# Designing a minibinder against a DUF4276 family protein

The target was a DUF4276 family protein from Streptoalloteichus tenebrarius.

Target sequence: MRVIVLIDRDGDDCAQLKERLEKEARSARLVTRATSPTEWVVATRIAARELENWYFGDWTAVRRSFSQVAERPPASYRNNPDCAAKKTSEAFVGVLRDAGIRLESKPTWAKRIAPHLEPERNTSPSFRAFWKAVEELADP

Starting binder: SLSDFFLEILKGEKTVVIELREDNIILKVGRDKKTGKVRVLEYKKEDVSAKKLLEDVVILWNQ

The two are predicted to dock like this:
Amino acid sequence: MRVIVLIDRDGDDCAQLKERLEKEARSARLVTRATSPTEWVVATRIAARELENWYFGDWTAVRRSFSQVAERPPASYRNNPDCAAKKTSEAFVGVLRDAGIRLESKPTWAKRIAPHLEPERNTSPSFRAFWKAVEELADP
Amino acid sequence: SLSDFFLEILKGEKTVVIELREDNIILKVGRDKKTGKVRVLEYKKEDVSAKKLLEDVVILWNQ
């Protein structure tokens, strides 16, 4: 049996939270992926910084949901969708407003974007780490 | 269960737990903004695509 635990956390708290999760697993005598990539029972994963960073990793999905947005994501997110330059939800609000879309609802963004997401297209390092663990569930 | 263990130690945090069993995948989301309850989806491994699983994670995370 294998388990993946996903949580988001701002900035430096991500590293502290991951260490806490690894300590709790160790205290419960659970083998984590960090300690054994071949025999793990639990993989702890952090979505850096917010889940919305994953949208910057699949811009095709975003443009299918909102065809008016710019052809490319903001420059700071192009090479690293997990960029921490400012709060990610505020950056995404700005993308939509630049396209004339007044929409600040995270649930609505998810409902519009999620059907278009393709795991193979996403370039976010935190998404890639999460998805690698998901693939290992199915294909150990 | 292992999923319930992690949901308890992460109480108060938005958490998704994906549990693989012999024939089933269980997706748990540890926070509903209105009720605070854990939402649970269960799939037979043969019936769920990678794309559908990702879609459900993203939607439930944001509810």

All structures and binding outcomes described here came from computer prediction, and none was measured.

## The first helix and the loop after it

The first step made two swaps in the binder, L2→K/E13→R, and the variant was predicted to bind far more strongly than the starting design. In the first helix, K2 kept leucine's contacts with target M1, V3 and L30 and added V41. In the loop, E13 had formed a salt bridge with target R9. Arginine instead paired with the acidic D8 and D12, hydrogen-bonded to the D8 backbone and lay against I7 and L17. A positive charge plausibly suited this patch, though neither swap was tested alone. The variant became the template, the best design so far and the base for further swaps.

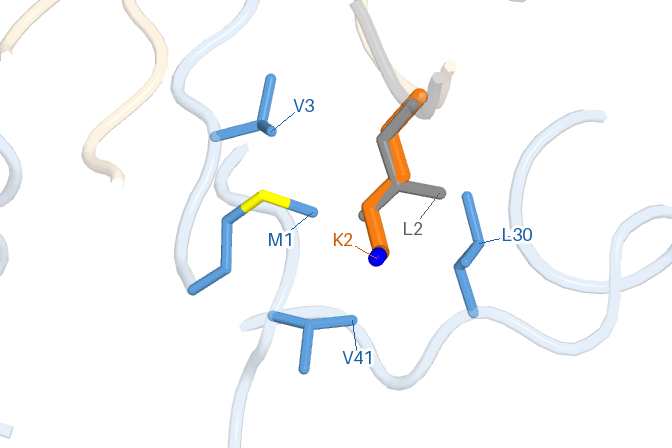
Binder L2→K beside target M1, V3, L30 and V41, with the old side chain gray, the new one orange and target residues blue. The close-ups each come from a single predicted structure, whose polar contacts are dashed; the text follows the consensus of the predictions, so the two can differ.

With R13→Y/W61→Y, predicted binding weakened. Y13 hydrogen-bonded to target D12 but gave up the salt bridges and the bond to the D8 backbone. In the second helix, Y61 gained hydrogen bonds to target D8 and lost tryptophan's contact with I7. Either loss could have mattered.

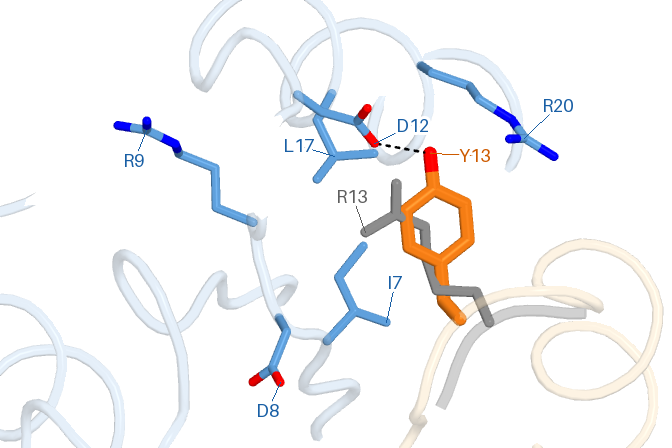
Binder R13→Y near target I7, D8, D12 and L17.

Against the template, R13→Y/L20→F ranked lower for predicted binding. F20, in the binder's first strand, kept its backbone pairing with target R2 and reached beyond L137 to I4 and A138. That extra packing apparently did not compensate for the salt bridges again missing at position 13.

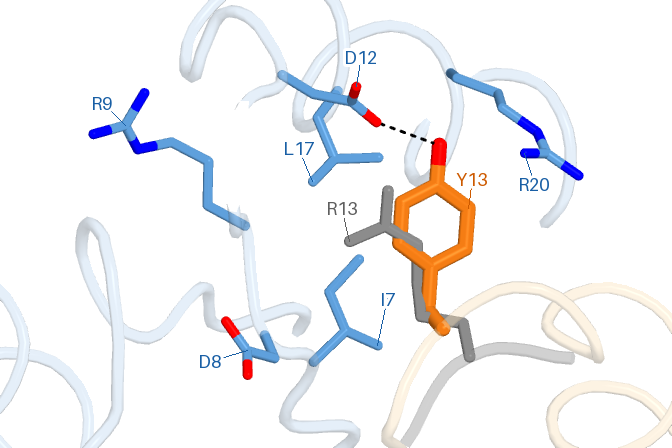
Binder R13→Y with target D8, R9, D12 and L17.

The modelled effect of R13→Y/V17→I was strongly unfavorable. This time Y13 also lost contact with target I7, while I17, like the valine before it, only grazed the target's strand. The contacts did not fully explain the size of the drop, but every variant with Y13 had fared worse, pointing to the lost charge as a shared cause.

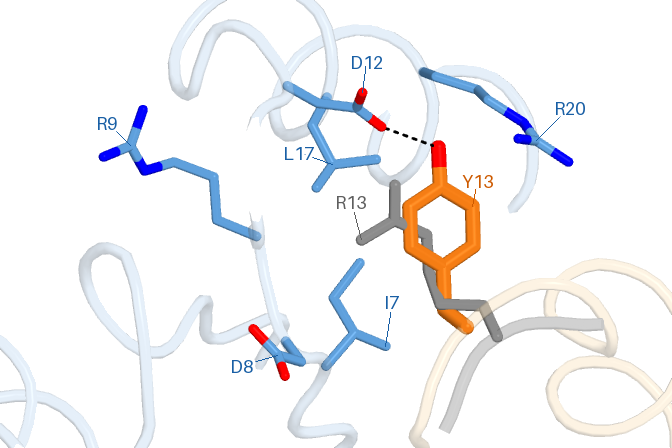
Binder R13→Y among target I7, D12, L17 and R20.

R13→K/E55→L seemed, in the prediction, to bind about as strongly as the template. Lysine kept the salt bridges to target D8 and D12 without the backbone hydrogen bond, suggesting that charge mattered more than arginine's particular shape. In the second helix, L55 rested on target A114 and P115 just as glutamate had. Neither swap was kept.

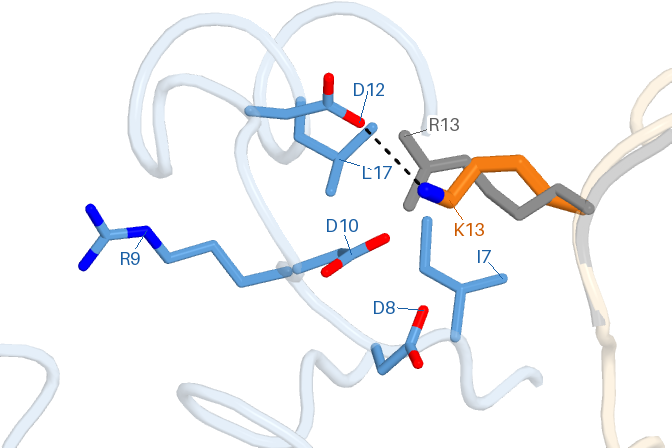
Binder R13→K beside target D8, D10 and D12.

For L10→K/E19→Q, computed binding strength fell. Binder L10 had packed against target L21, whereas lysine found no stable partner. Q19 preserved glutamate's contacts with target M1 and V3, so the lost hydrophobic contact in the first helix was the likelier cause.

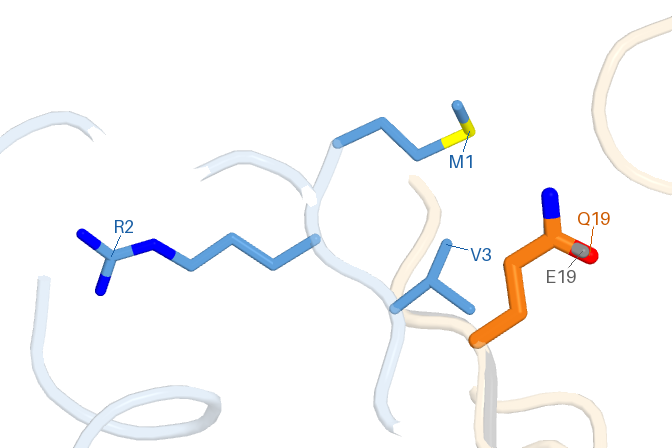
Binder E19→Q next to target M1, R2 and V3.

## The second helix and the strands

N24→G/L54→Y ranked above the template for predicted binding. Binder L54 had sat in a largely aromatic pocket formed by target L117, P119, F127 and W131. Tyrosine kept those contacts and also reached target W54, so its ring may have filled the space better. Position 24, in the second strand, had no lasting target contact before or after, though glycine could have affected the binder's fold. Both swaps entered the template.

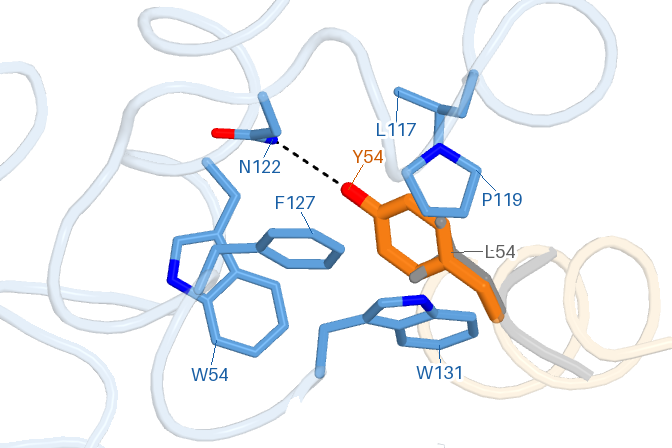
Binder L54→Y among target W54, L117, P119, F127 and W131.

T15→I/V17→I had essentially no predicted effect. In the first strand, I15 added target V5 to threonine's contact with I7, while position 17 stayed at the fringe. Binder R13 lost its salt bridge to target D8, perhaps offsetting the added packing. The template stayed as it was.

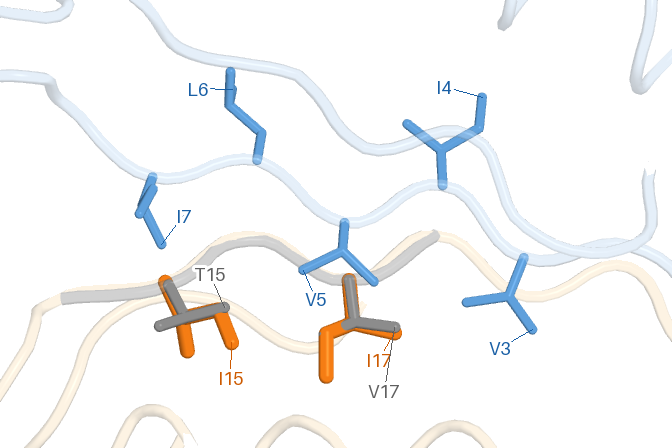
Binder T15→I/V17→I along target V3, I4, V5, L6 and I7.

The K14→W/Y54→W variant looked far weaker than the template in the prediction. Binder W54 touched more of the pocket, adding target L51 and F130, while W14 in the loop merely brushed the target, as lysine had. The contacts did not explain the decline. The pocket may have been crowded, or the bulky loop residue may have been costly.

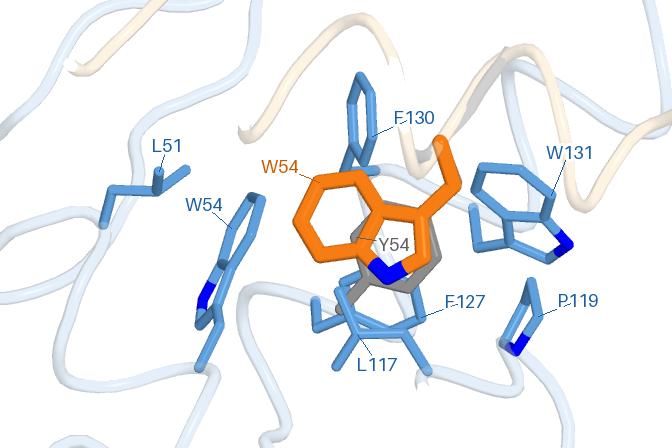
Binder Y54→W with target L51, W54, F127, F130 and W131.

With L53→F/Y54→S, expected binding dropped sharply, and the binder could not be placed on the target with confidence. Serine was presumably too small and polar for the pocket tyrosine had occupied. However, phenylalanine at position 53, where leucine had only skimmed target V134, could also have disturbed the helix's packing.

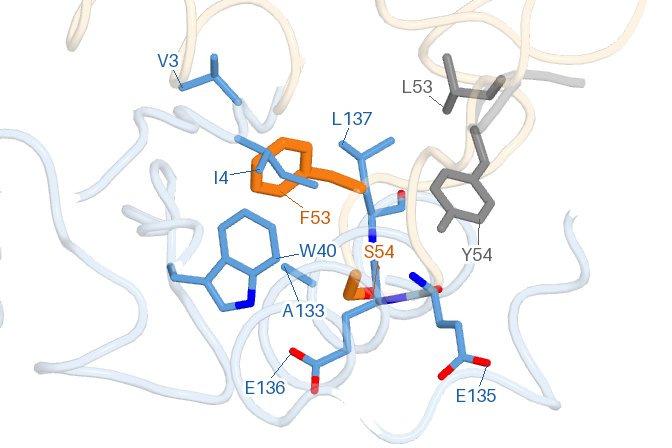
Binder L53→F/Y54→S laid onto the earlier design's pose, with target V3, I4, W40 and L137.

Compared with the template, T15→I/K28→I came out ahead for predicted binding. I15 again covered target V5 and I7, and binder I18 gained contacts with target I4 and L137. Position 28, in the second strand, stayed clear of the target. Since T15→I had brought no gain alongside V17→I, it could not take sole credit. Isoleucine favors strands, so I28 may have steadied the binder's sheet. Both swaps were carried forward.

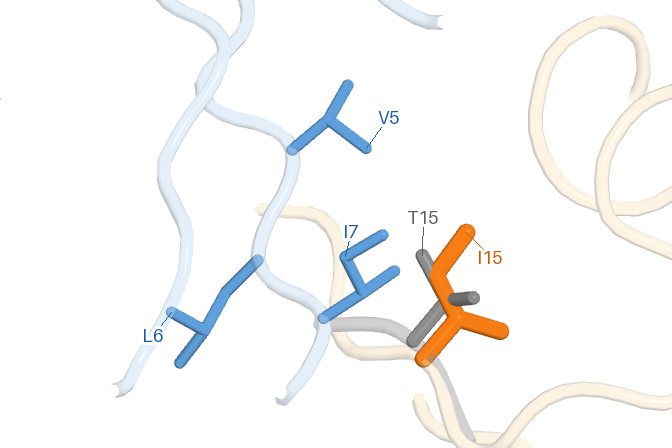
Binder T15→I beside target V5, L6 and I7.

## Hydrophobic patches and their edges

The predicted effect of F6→N/I18→L was heavily unfavorable. Binder F6 had nestled among target V3, V5, L30 and V42, and the small, polar asparagine left that patch altogether. Neighboring binder K2 lost its packing too. L18 kept the backbone pairing with target I4 and the contact with F130, but no longer packed against I4 or L137. Both swaps thinned the hydrophobic interface, so both may have contributed.

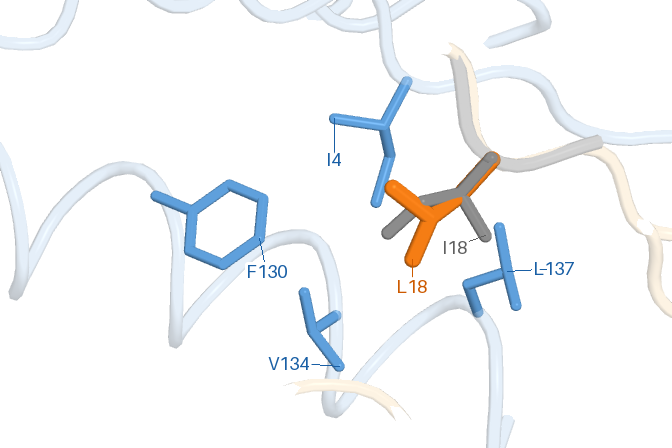
Binder I18→L near target I4, F130, V134 and L137.

A50→W/V57→I appeared in the model to bind less strongly than the template. In the second helix, W50 extended alanine's contact with target W131 to V134 and A138, while I57 stayed on F130. Meanwhile binder Y54 lost touch with target W54, and binder L53 with V134. The added bulk may have nudged the helix out of its seat.

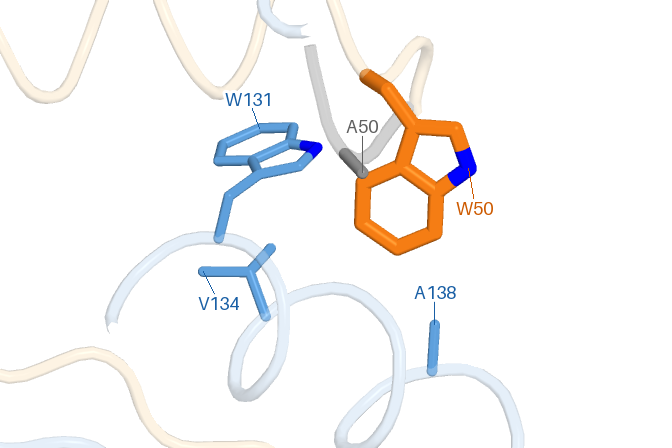
Binder A50→W against target W131, V134 and A138.

For E19→D/K33→R, predicted binding held steady. The shorter aspartate still touched target V3. In a binder loop, K33 had only glanced off target D10, and arginine made no lasting contact. Little changed at the interface, and neither swap was adopted.

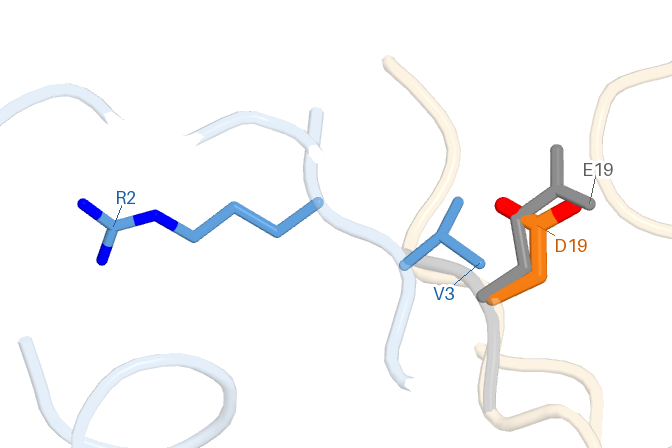
Binder E19→D beside target R2 and V3.

L10→F/V17→A ranked level with the template for computed binding. F10 kept target L21 and spread onto R20 and E24, while A17 remained peripheral. Unlike lysine earlier, phenylalanine preserved the hydrophobic contact, which may be why it was tolerated. The template was unchanged.

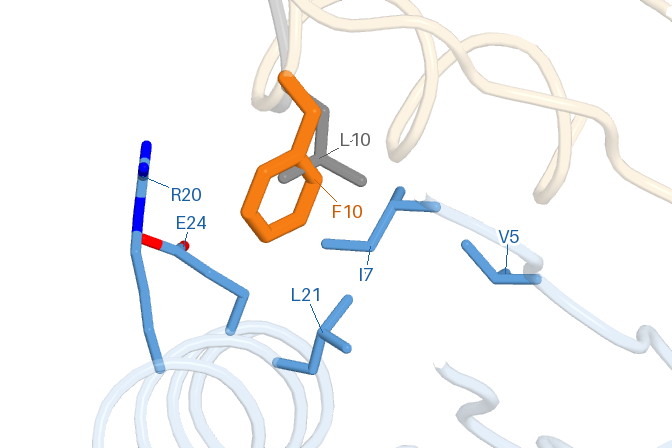
Binder L10→F near target R20, L21 and E24.

The effect of F6→V/E55→K was predicted to be unfavorable. Valine was hydrophobic but reached only target V5, abandoning V3, L30 and V42. K55 kept the contact with target A114 and added a hydrogen bond to the P115 backbone. Together with the asparagine result, this suggested that position 6 needed size as well as hydrophobicity.

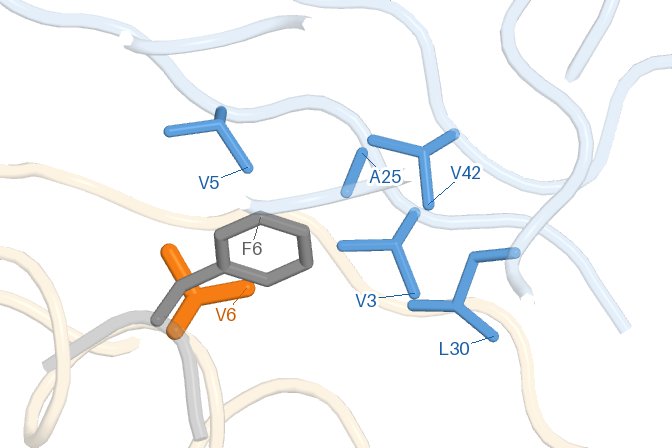
Binder F6→V facing target V3, V5, L30 and V42.

## The assembled interface

The best design carried L2→K/E13→R/T15→I/N24→G/K28→I/L54→Y. It was predicted to bind far better than the start, with a confidently modelled interface.

Final binder: SKSDFFLEILKGRKIVVIELREDGIILIVGRDKKTGKVRVLEYKKEDVSAKKLYEDVVILWNQ

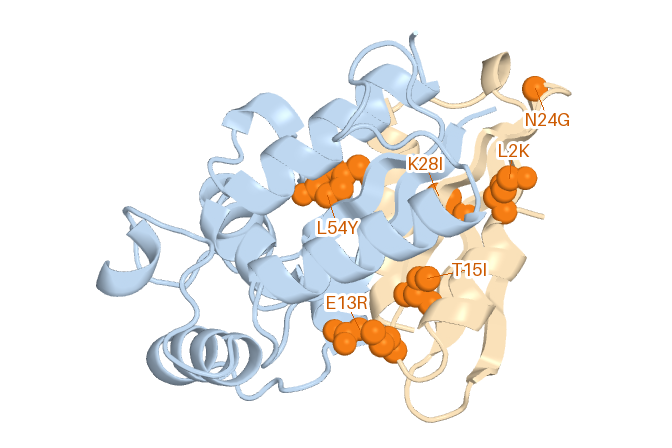
The final complex, with the target pale blue, the binder pale orange and the side chains that differ from the start as orange spheres.

The predictions favored a binder whose first strand paired with the target's through backbone hydrogen bonds, from binder V16, I18 and L20 to target L6, I4 and R2. Isoleucines at binder 15 and 18 added side-chain packing. The first helix did best with a large hydrophobic residue at 6, facing target V3, V5, L30 and V42, and leucine or phenylalanine at 10, facing L21. The loop suited arginine or lysine at 13, near target D8 and D12.

On the second helix, the predictions favored tyrosine at binder 54, in the pocket lined by target W54, L117, P119, F127 and W131. Binder V58 and W61 also packed on the target in the final design, although V58 was never varied.

Since swaps came in pairs, the warnings are inferences. The predictions argued against tyrosine at binder 13, small residues at 6, lysine at 10, serine at 54 and tryptophan at 50 or 54. Touching more of the target was not enough to improve predicted binding.